# Reading a helical DNA-binding protein's surface, one swap at a time

Picture a strip of greasy side chains along a helix, bordered by charges of both signs, with aromatic rings and prolines at one end. A binder for such a site has to cover the grease, match the charges, and fit its own bulk against rings that do not move aside for it. Which of those demands matters most, and where?

The target was a helix-turn-helix DNA-binding domain protein, and the binder was a minibinder of 73 residues. Every structure and every outcome in this talk was calculated; none was measured at the bench.

Target sequence: MVSGVASERWEPDNSIVEVALSTPKSTRRMTDLSGPDRSWLVAGLTLWGMTAQEIADRLSCSLRLVRTIRAEEMTQVCYLAQEREAALTDEVRQLDMAARMLRRERDCALQEVARLRAQLDQVIDAHVTGVLETFPKCGHPKVGYNVYKRAGRSYCRTCRRDWDQANRSAATRASVTA

Starting binder sequence: SKFKKEVDFLLKLFESLEKKAKKKGLYSKRDERNYNYFFKNKDSKDFNSIDLLFLAYEVISLYFDVFDDDDDN

The predicted pose of the binder on its target:
Amino acid sequence: MVSGVASERWEPDNSIVEVALSTPKSTRRMTDLSGPDRSWLVAGLTLWGMTAQEIADRLSCSLRLVRTIRAEEMTQVCYLAQEREAALTDEVRQLDMAARMLRRERDCALQEVARLRAQLDQVIDAHVTGVLETFPKCGHPKVGYNVYKRAGRSYCRTCRRDWDQANRSAATRASVTA
Amino acid sequence: SKFKKEVDFLLKLFESLEKKAKKKGLYSKRDERNYNYFFKNKDSKDFNSIDLLFLAYEVISLYFDVFDDDDDN
Repeated sequence: MVSGVASERWEPDNSIVEVALSTPKSTRRMTDLSGPDRSWLVAGLTLWGMTAQEIADRLSCSLRLVRTIRAEEMTQVCYLAQEREAALTDEVRQLDMAARMLRRERDCALQEVARLRAQLDQVIDAHVTGVLETFPKCGHPKVGYNVYKRAGRSYCRTCRRDWDQANRSAATRASVTA
Repeated sequence: SKFKKEVDFLLKLFESLEKKAKKKGLYSKRDERNYNYFFKNKDSKDFNSIDLLFLAYEVISLYFDVFDDDDDN
């Protein structure tokens, strides 16, 4: 570690900002931080809404030191970088949410395709075996997926579903307004 | 625009750091290529928020290389 410090470039560490925001008792003191980490941390705490006094209290240092660090050009650059990181992170989150919604819509559509294919297969099977009939009033197929039996009679399940949907929508509206 | 002002600010700071870094022998070919890329592309329609973020990172990294020995905070 020591042999590499002089040749390695500083890199941002957002974990020091996250710890200082979420876990005050685990937050490092200002005196324990390198110059770069001080600028990065002060910029980050400022971005997330902490005042100079709050930062001084959190890092166990003087208000004057915090104000000095906040005024430095490099702290301003650290603030700009973190502000941009936060904006990009939020954009990624929004895209992920949109992608999840699209996947859900795709899955629902695929399920509907599978359902329709299964229904079509029943109609084809009935046609091929010569037993395909239709309900006389509506013309819908009289096949397994569409037959509802009650009291020894066969009814169109499509027509029953449409009736139920119409009546449930009316009942649901009345129930929701209660 | 705010975006353009930020790019100009960072490039000017990069230029200032170049002079100091060269005096200390810390200005690499990579730093030179980075500056040239950002300066050439600063007005391009394709220069976006990711490019700005990387420019900021390069400025920060170069700054602390230059001032690492002089940082008495």

On the target, V77, L80, A81 and L88 formed much of the greasy strip, with E83, R84 and E85 among them. M74, W10, P12, G35 and P36 lay toward the other end, and R9 added a positive charge. The binder answered mainly with two helices. From helix 1, F9 and L10 covered V77 and L80, while E6 formed a salt bridge with R84. From helix 3, L53 sat on A81, I60 on W10 and V77, and F64 on G35, P36 and M74. D31 and D65 both paired with R9.

## The polar margin

The first variant carried two swaps, S28V in a binder loop and E58A in helix 3. For this pair, the predicted binding affinity held steady, and the starting design stayed in place. Both original residues had only grazed the target's R9. V28 still did, and A58 lost touch altogether. Such light contacts probably had little to give up.

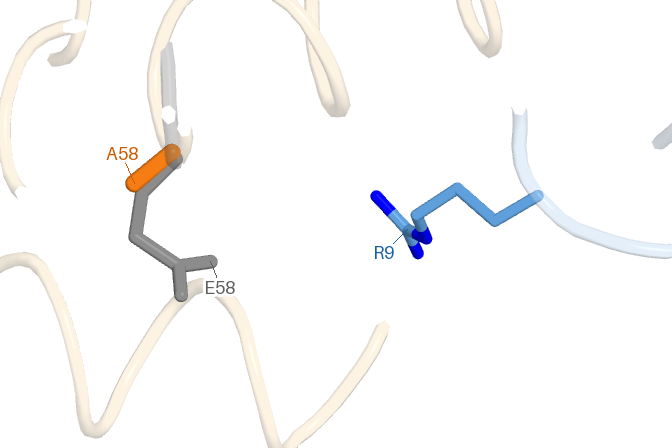
Close-up of E58A, with the old side chain in gray, the new one in orange and the target's R9 in blue. Only one of the repeated predictions is pictured each time, with dashes for its possible hydrogen bonds; the discussion ignores those that don't recur across predictions.

Next came S49D, in helix 3. Predicted affinity after S49D stood level with that of the best design so far, so the swap was not kept. S49 had hydrogen-bonded to the target's R84 and rested on L88. D49 kept L88 but came close to E91, another negative charge. The binder's E6 also lost its salt bridge with R84 in this model. Why these changes cost nothing overall, the contacts do not say.

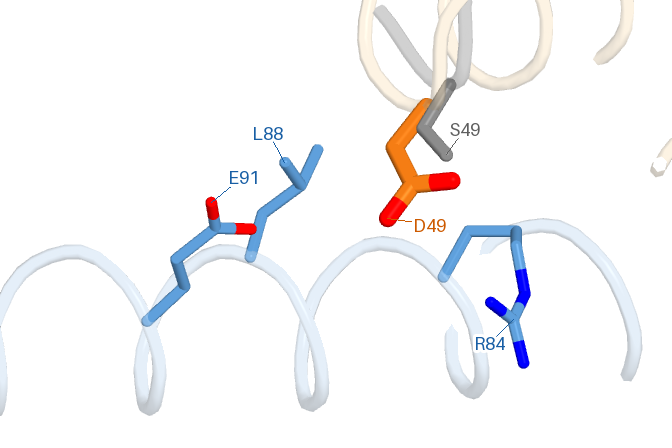
Close-up of S49D, with the target's R84, L88 and E91.

## Between helix 1 and helix 3

The third variant paired L13I, in helix 1, with F64G, in helix 3. Its affinity for the target relative to the best design so far was predicted to rise, and both swaps were carried forward. I13 settled against the target's E73, where L13 had made only glancing contacts. F64 had covered G35, P36 and M74; G64 merely brushed W10, P36 and M74. Elsewhere, F9 reached Q76, V59 reached V77 and A56 reached A81. Because the swaps arrived together, neither can claim the gain.

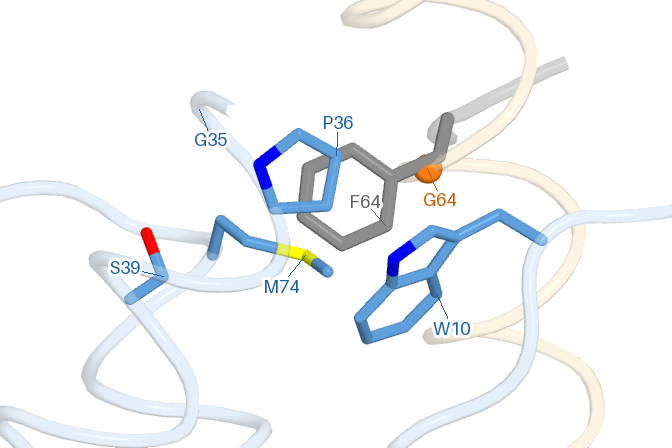
Close-up of F64G, with the target's W10, G35, P36, S39 and M74.

A56W put the largest natural side chain at a helix 3 position held by one of the smallest. It was predicted to render the binder far less potent at binding the target, and the best design so far was unchanged. A56 had sat directly against the target's A81. For W56, the model gave no placement that could be trusted, so there were no new contacts to interpret. The likeliest reason is size: an indole needs far more room than a methyl group.

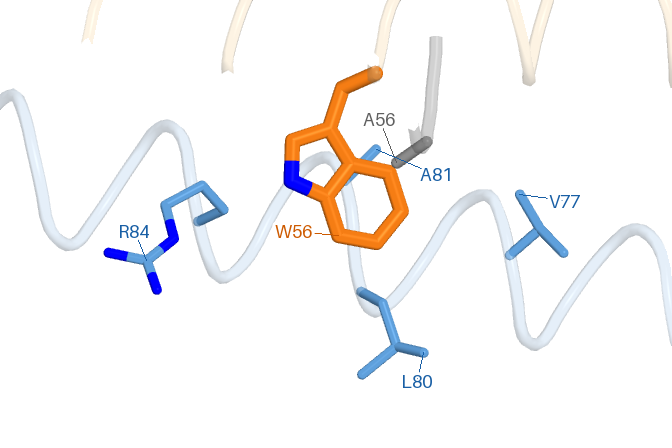
Close-up of A56W, with the target's V77, L80, A81 and R84.

## The charged edge of helix 1

F3Q replaced an aromatic ring near the start of helix 1 with a polar amide. If F3Q is tested, it should come out level with the best design so far, which therefore stood. F3 had only skimmed the target's R84, and Q3 made no lasting contact. The ring was probably contributing little there.

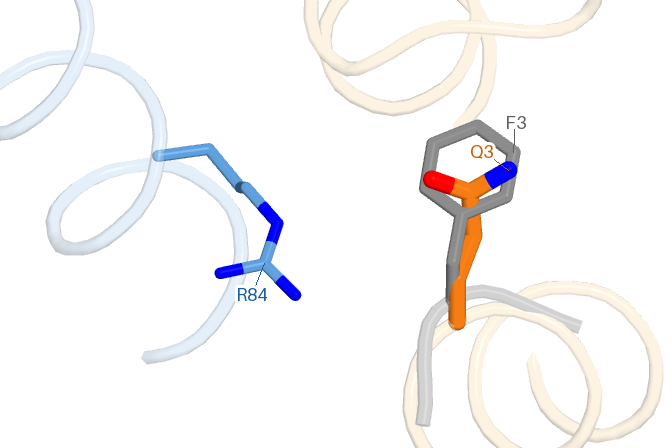
Close-up of F3Q, with the target's R84.

E6S followed, one helical turn along. For this variant, the predicted binding affinity declined, and E6 was retained. E6 had done two jobs, lying against the target's L80 and forming a salt bridge with R84, despite sitting close to the like-charged E83. S6 kept the L80 contact but had no charge to offer R84, which may account for the loss.

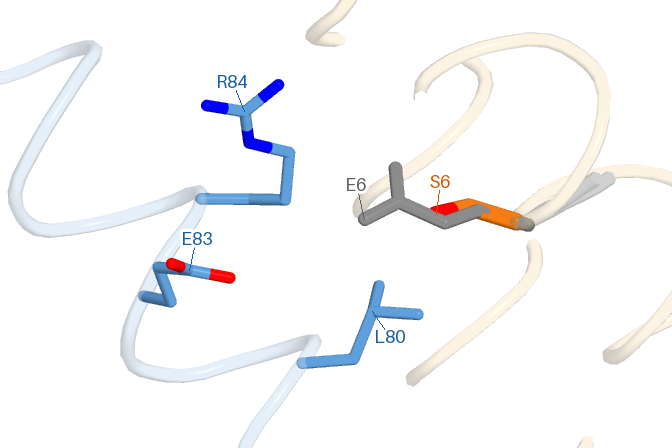
Close-up of E6S, with the target's L80, E83 and R84.

## Along helix 3

I50L was a swap between two greasy side chains of the same size. Predicted affinity after I50L stood level with that of the best design so far, and I50 remained. I50 had rested on the target's L88, whereas L50 only grazed it. The contact thinned without a visible penalty, so this spot probably carried little weight.

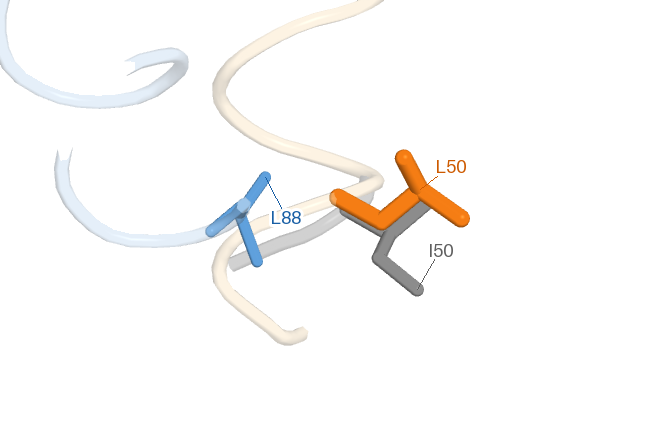
Close-up of I50L, with the target's L88.

Y63H exchanged a phenol for an imidazole. For this variant, predicted affinity relative to the best design so far stayed level, and Y63 was kept. Y63 had touched the target's E73 and M74; H63 held on to M74 alone, and F9 let go of Q76. Both side chains are aromatic, which may be why the contact with M74 survived.

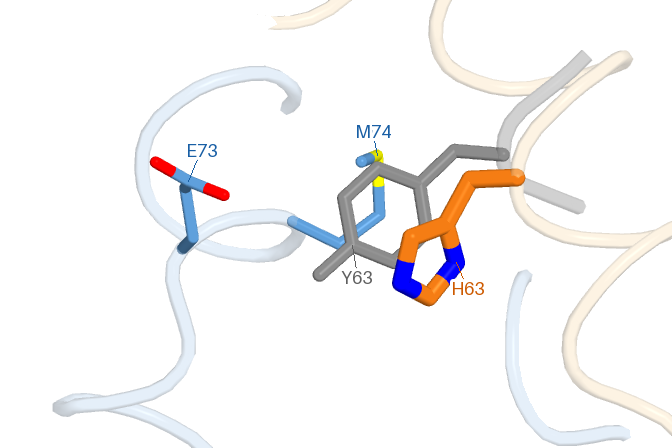
Close-up of Y63H, with the target's E73 and M74.

## E6 and L53, on facing helices

E6G removed the side chain at position 6 entirely. It was predicted to render the binder less potent at binding the target, and it was set aside. The salt bridge with the target's R84 disappeared, and G6 barely reached L80. With both jobs undone at once, this variant could not say which mattered more.

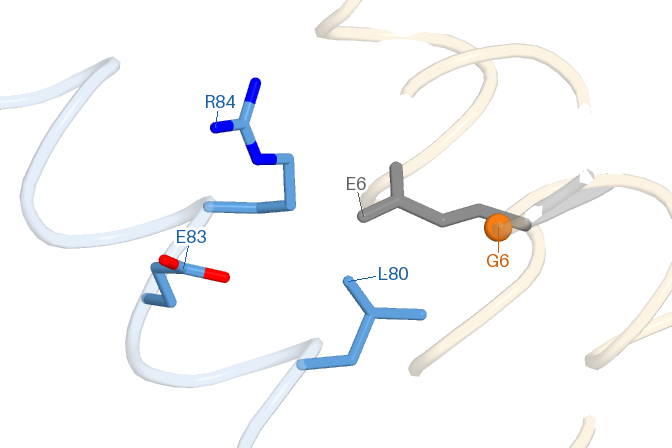
Close-up of E6G, with the target's L80, E83 and R84.

L53Q, in helix 3, put a polar amide into a largely greasy contact. If L53Q is tested, it should come out level with the best design so far, so L53 stayed. L53 had lain against the target's A81, R84, E85 and L88. Q53 gave up A81, kept the other three, and added a hydrogen bond to the backbone of E85. That new bond may have offset the lost greasy contact.

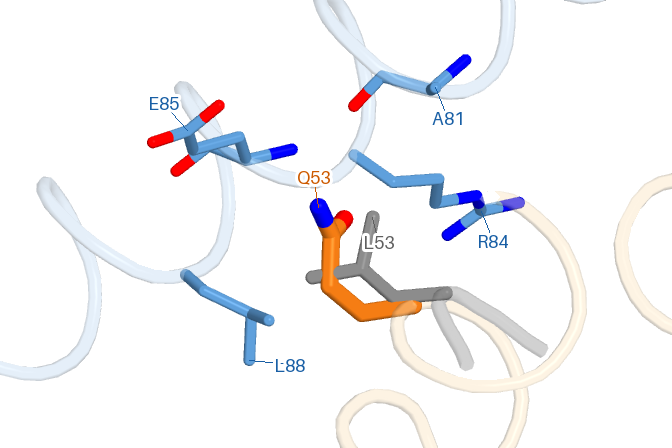
Close-up of L53Q, with the target's A81, R84, E85 and L88.

E6T tried a third uncharged replacement at position 6. For this variant, the predicted binding affinity declined, and E6 was kept again. T6 stayed on the target's L80, as S6 had, but could not pair with R84. F9 and L10 also lost some of their contacts with V77 and L80. Across S, G and T, the shared change was the missing negative charge, which makes it the leading suspect. One caution remains: in the S49D variant, E6 lost that salt bridge without a predicted cost.

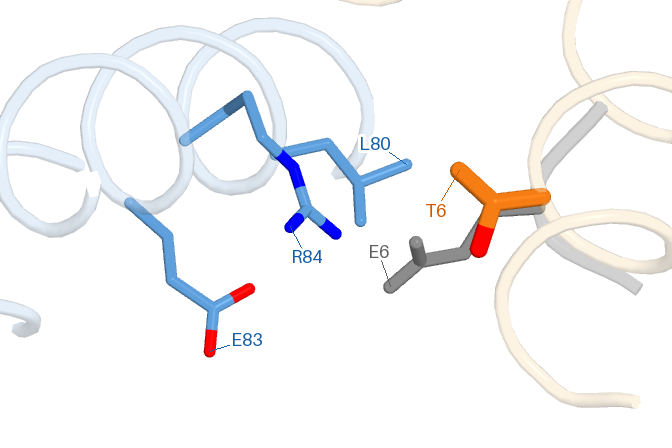
Close-up of E6T, with the target's L80, E83 and R84.

## The end of helix 3, by W10 and P36

D68L changed a charged residue near the end of helix 3 into a greasy one. Predicted affinity after D68L stood above that of the best design so far, and L68 was carried forward. D68 had made no lasting contact. L68 lay against the target's W10 and P36, a ring and a proline that plausibly welcome a greasy partner more than a charged one.

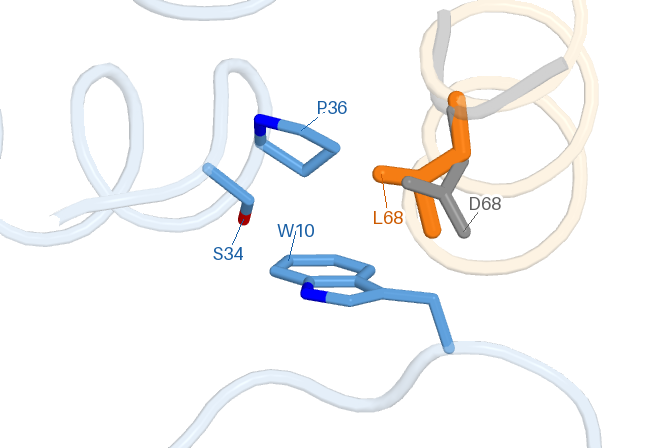
Close-up of D68L, with the target's W10, S34 and P36.

Y57R traded a ring for a long, positively charged side chain. For this variant, affinity relative to the best design so far was predicted to stay level, and Y57 remained. Y57 had packed against the target's P12 and W40 and hydrogen-bonded to E85. R57 gave up the packing and formed a salt bridge with E85. The opposite charges may have made up for the missing ring.

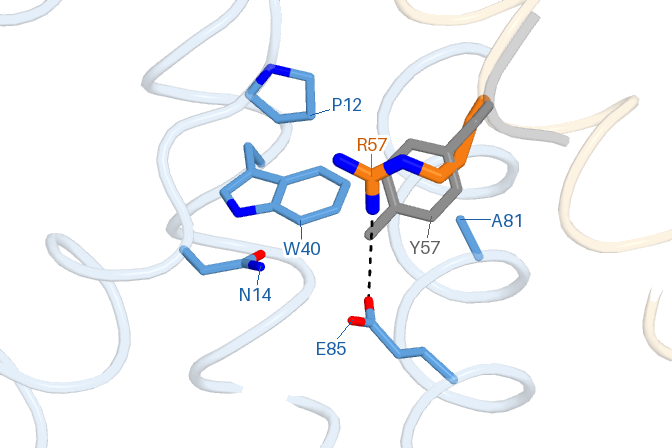
Close-up of Y57R, with the target's P12, N14, W40, A81 and E85.

L68N returned to position 68 with a side chain that was polar but uncharged. It was predicted to render the binder less potent at binding the target, so L68 stayed. N68 only brushed S34 and P36 and lost W10. Since N carries no charge either, shedding the charge of D68 was probably not the whole benefit of L68; its greasy contact seems to have counted.

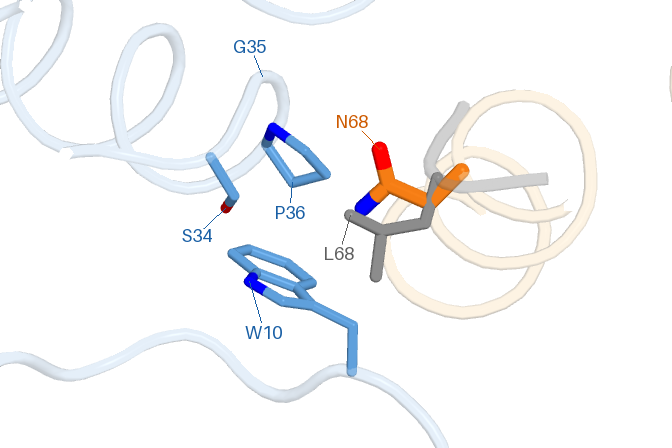
Close-up of L68N, with the target's W10, S34, G35 and P36.

## Around R9 and W10

S61G stripped a small polar side chain from helix 3. If S61G is tested, it should come out ahead of the best design so far, and G61 was carried forward. S61 had rested on the target's R9, while G61 barely touched R9 and W10. Fewer contacts came with a better prediction, and the contacts do not explain why.

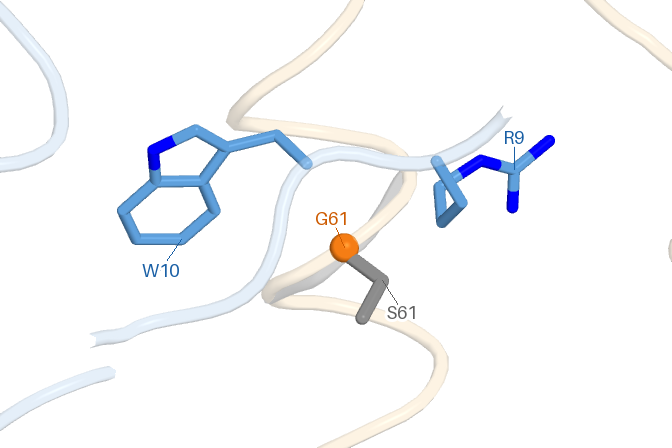
Close-up of S61G, with the target's R9 and W10.

I60A trimmed a greasy side chain in the middle of the interface. For this variant, the predicted binding affinity held steady, and I60 was kept. I60 had covered the target's W10, P12, V77 and C78; A60 only grazed W10, M74 and V77. Neighboring contacts shifted too: K2 gained a salt bridge with E83, and Y57 moved onto A81. These may have compensated for the smaller side chain.

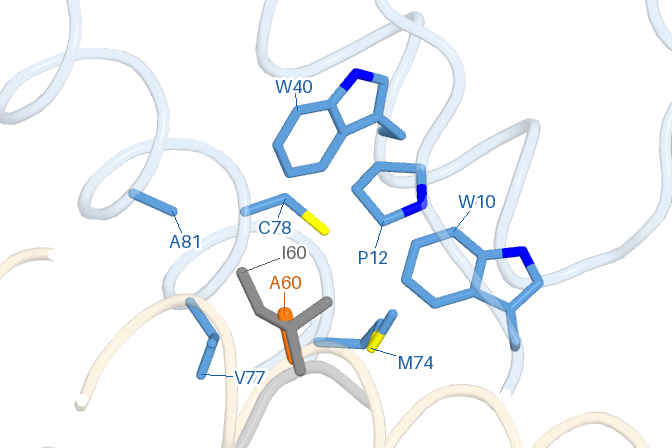
Close-up of I60A, with the target's W10, P12, W40, M74, V77, C78 and A81.

The next variant combined L26Q, in a loop, with I60F, in helix 3. Predicted affinity after the pair stood far below that of the best design so far, and neither swap was kept. The backbone of L26 had hydrogen-bonded to the target's R9, and at Q26 that bond was gone. F60 touched more of the target than I60 had, adding W40, M74 and A81. More contact did not mean a better prediction, and the blame cannot be divided between the two swaps.

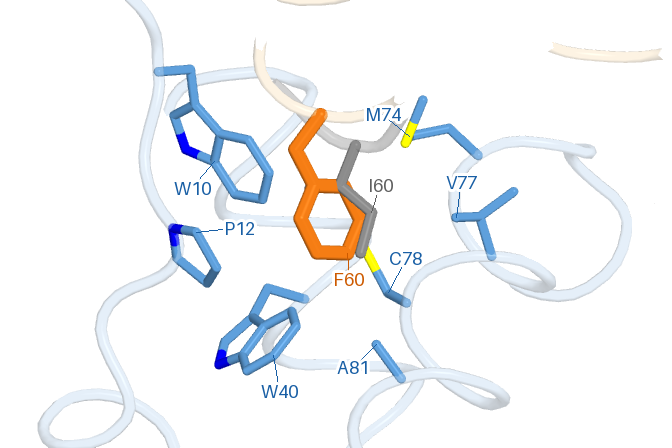
Close-up of I60F, with the target's W10, P12, W40, M74, V77, C78 and A81.

F67G removed a ring near the end of helix 3. For this variant, affinity relative to the best design so far was predicted to fall a long way, and F67 stayed. F67 had covered the target's G35, P36 and M74, and G67 made no lasting contact. L68 also came away from W10, and the L26 backbone bond to R9 was lost. Losing a large greasy surface here is the likely reason.

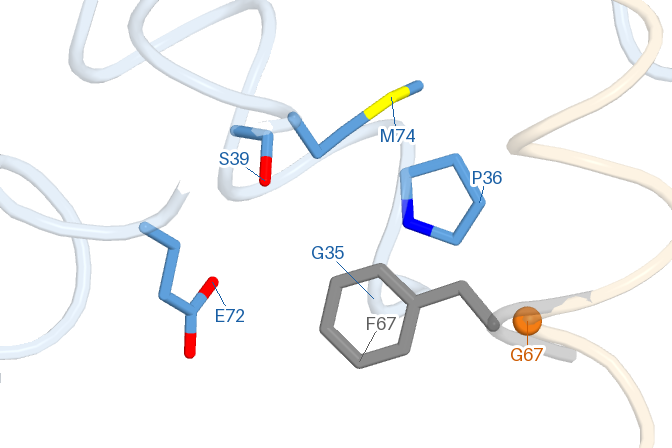
Close-up of F67G, with the target's G35, P36, S39, E72 and M74.

The overall best was therefore the design with L13I, F64G, D68L and S61G together, predicted to bind far better than the starting one.

Final binder sequence: SKFKKEVDFLLKIFESLEKKAKKKGLYSKRDERNYNYFFKNKDSKDFNSIDLLFLAYEVIGLYGDVFLDDDDN

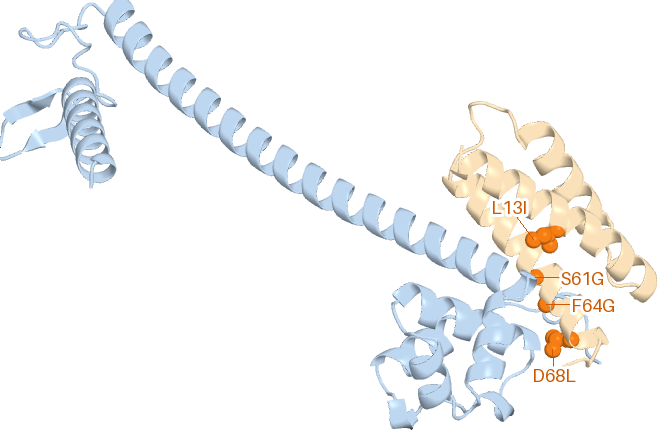
The whole final complex, with the target in pale blue, the binder in pale orange, and the side chains that differ from the start as orange spheres.

## What this target wants from a binder

The predictions favored a greasy end to helix 3. Position 67 wanted its large aromatic ring over G35, P36 and M74, and position 68 wanted leucine against W10 and P36, not aspartate or asparagine. At position 6, they favored a negative charge near R84: serine, threonine and glycine all lost ground, though the salt bridge itself was not always needed.

Small was safer at position 56, against A81, where tryptophan fared very badly. Glycine was favored at position 61, for reasons the contacts leave open. I13 and G64 helped as a pair, with their separate shares unknown.

Other positions were forgiving. Position 57 accepted tyrosine or arginine near E85, position 53 leucine or glutamine, position 63 tyrosine or histidine, and position 60 isoleucine or alanine. Phenylalanine at 60 is best treated with suspicion, as is glutamine at 26, since they failed only in company. F9 and L10, on V77 and L80, were never swapped, so their importance is a reasonable guess and no more.

The broader lesson is to avoid counting contacts as if each were worth the same. In these predictions, what mattered was a greasy side chain where the target offered rings and prolines, a charge where it offered the opposite one, and restraint where space was short.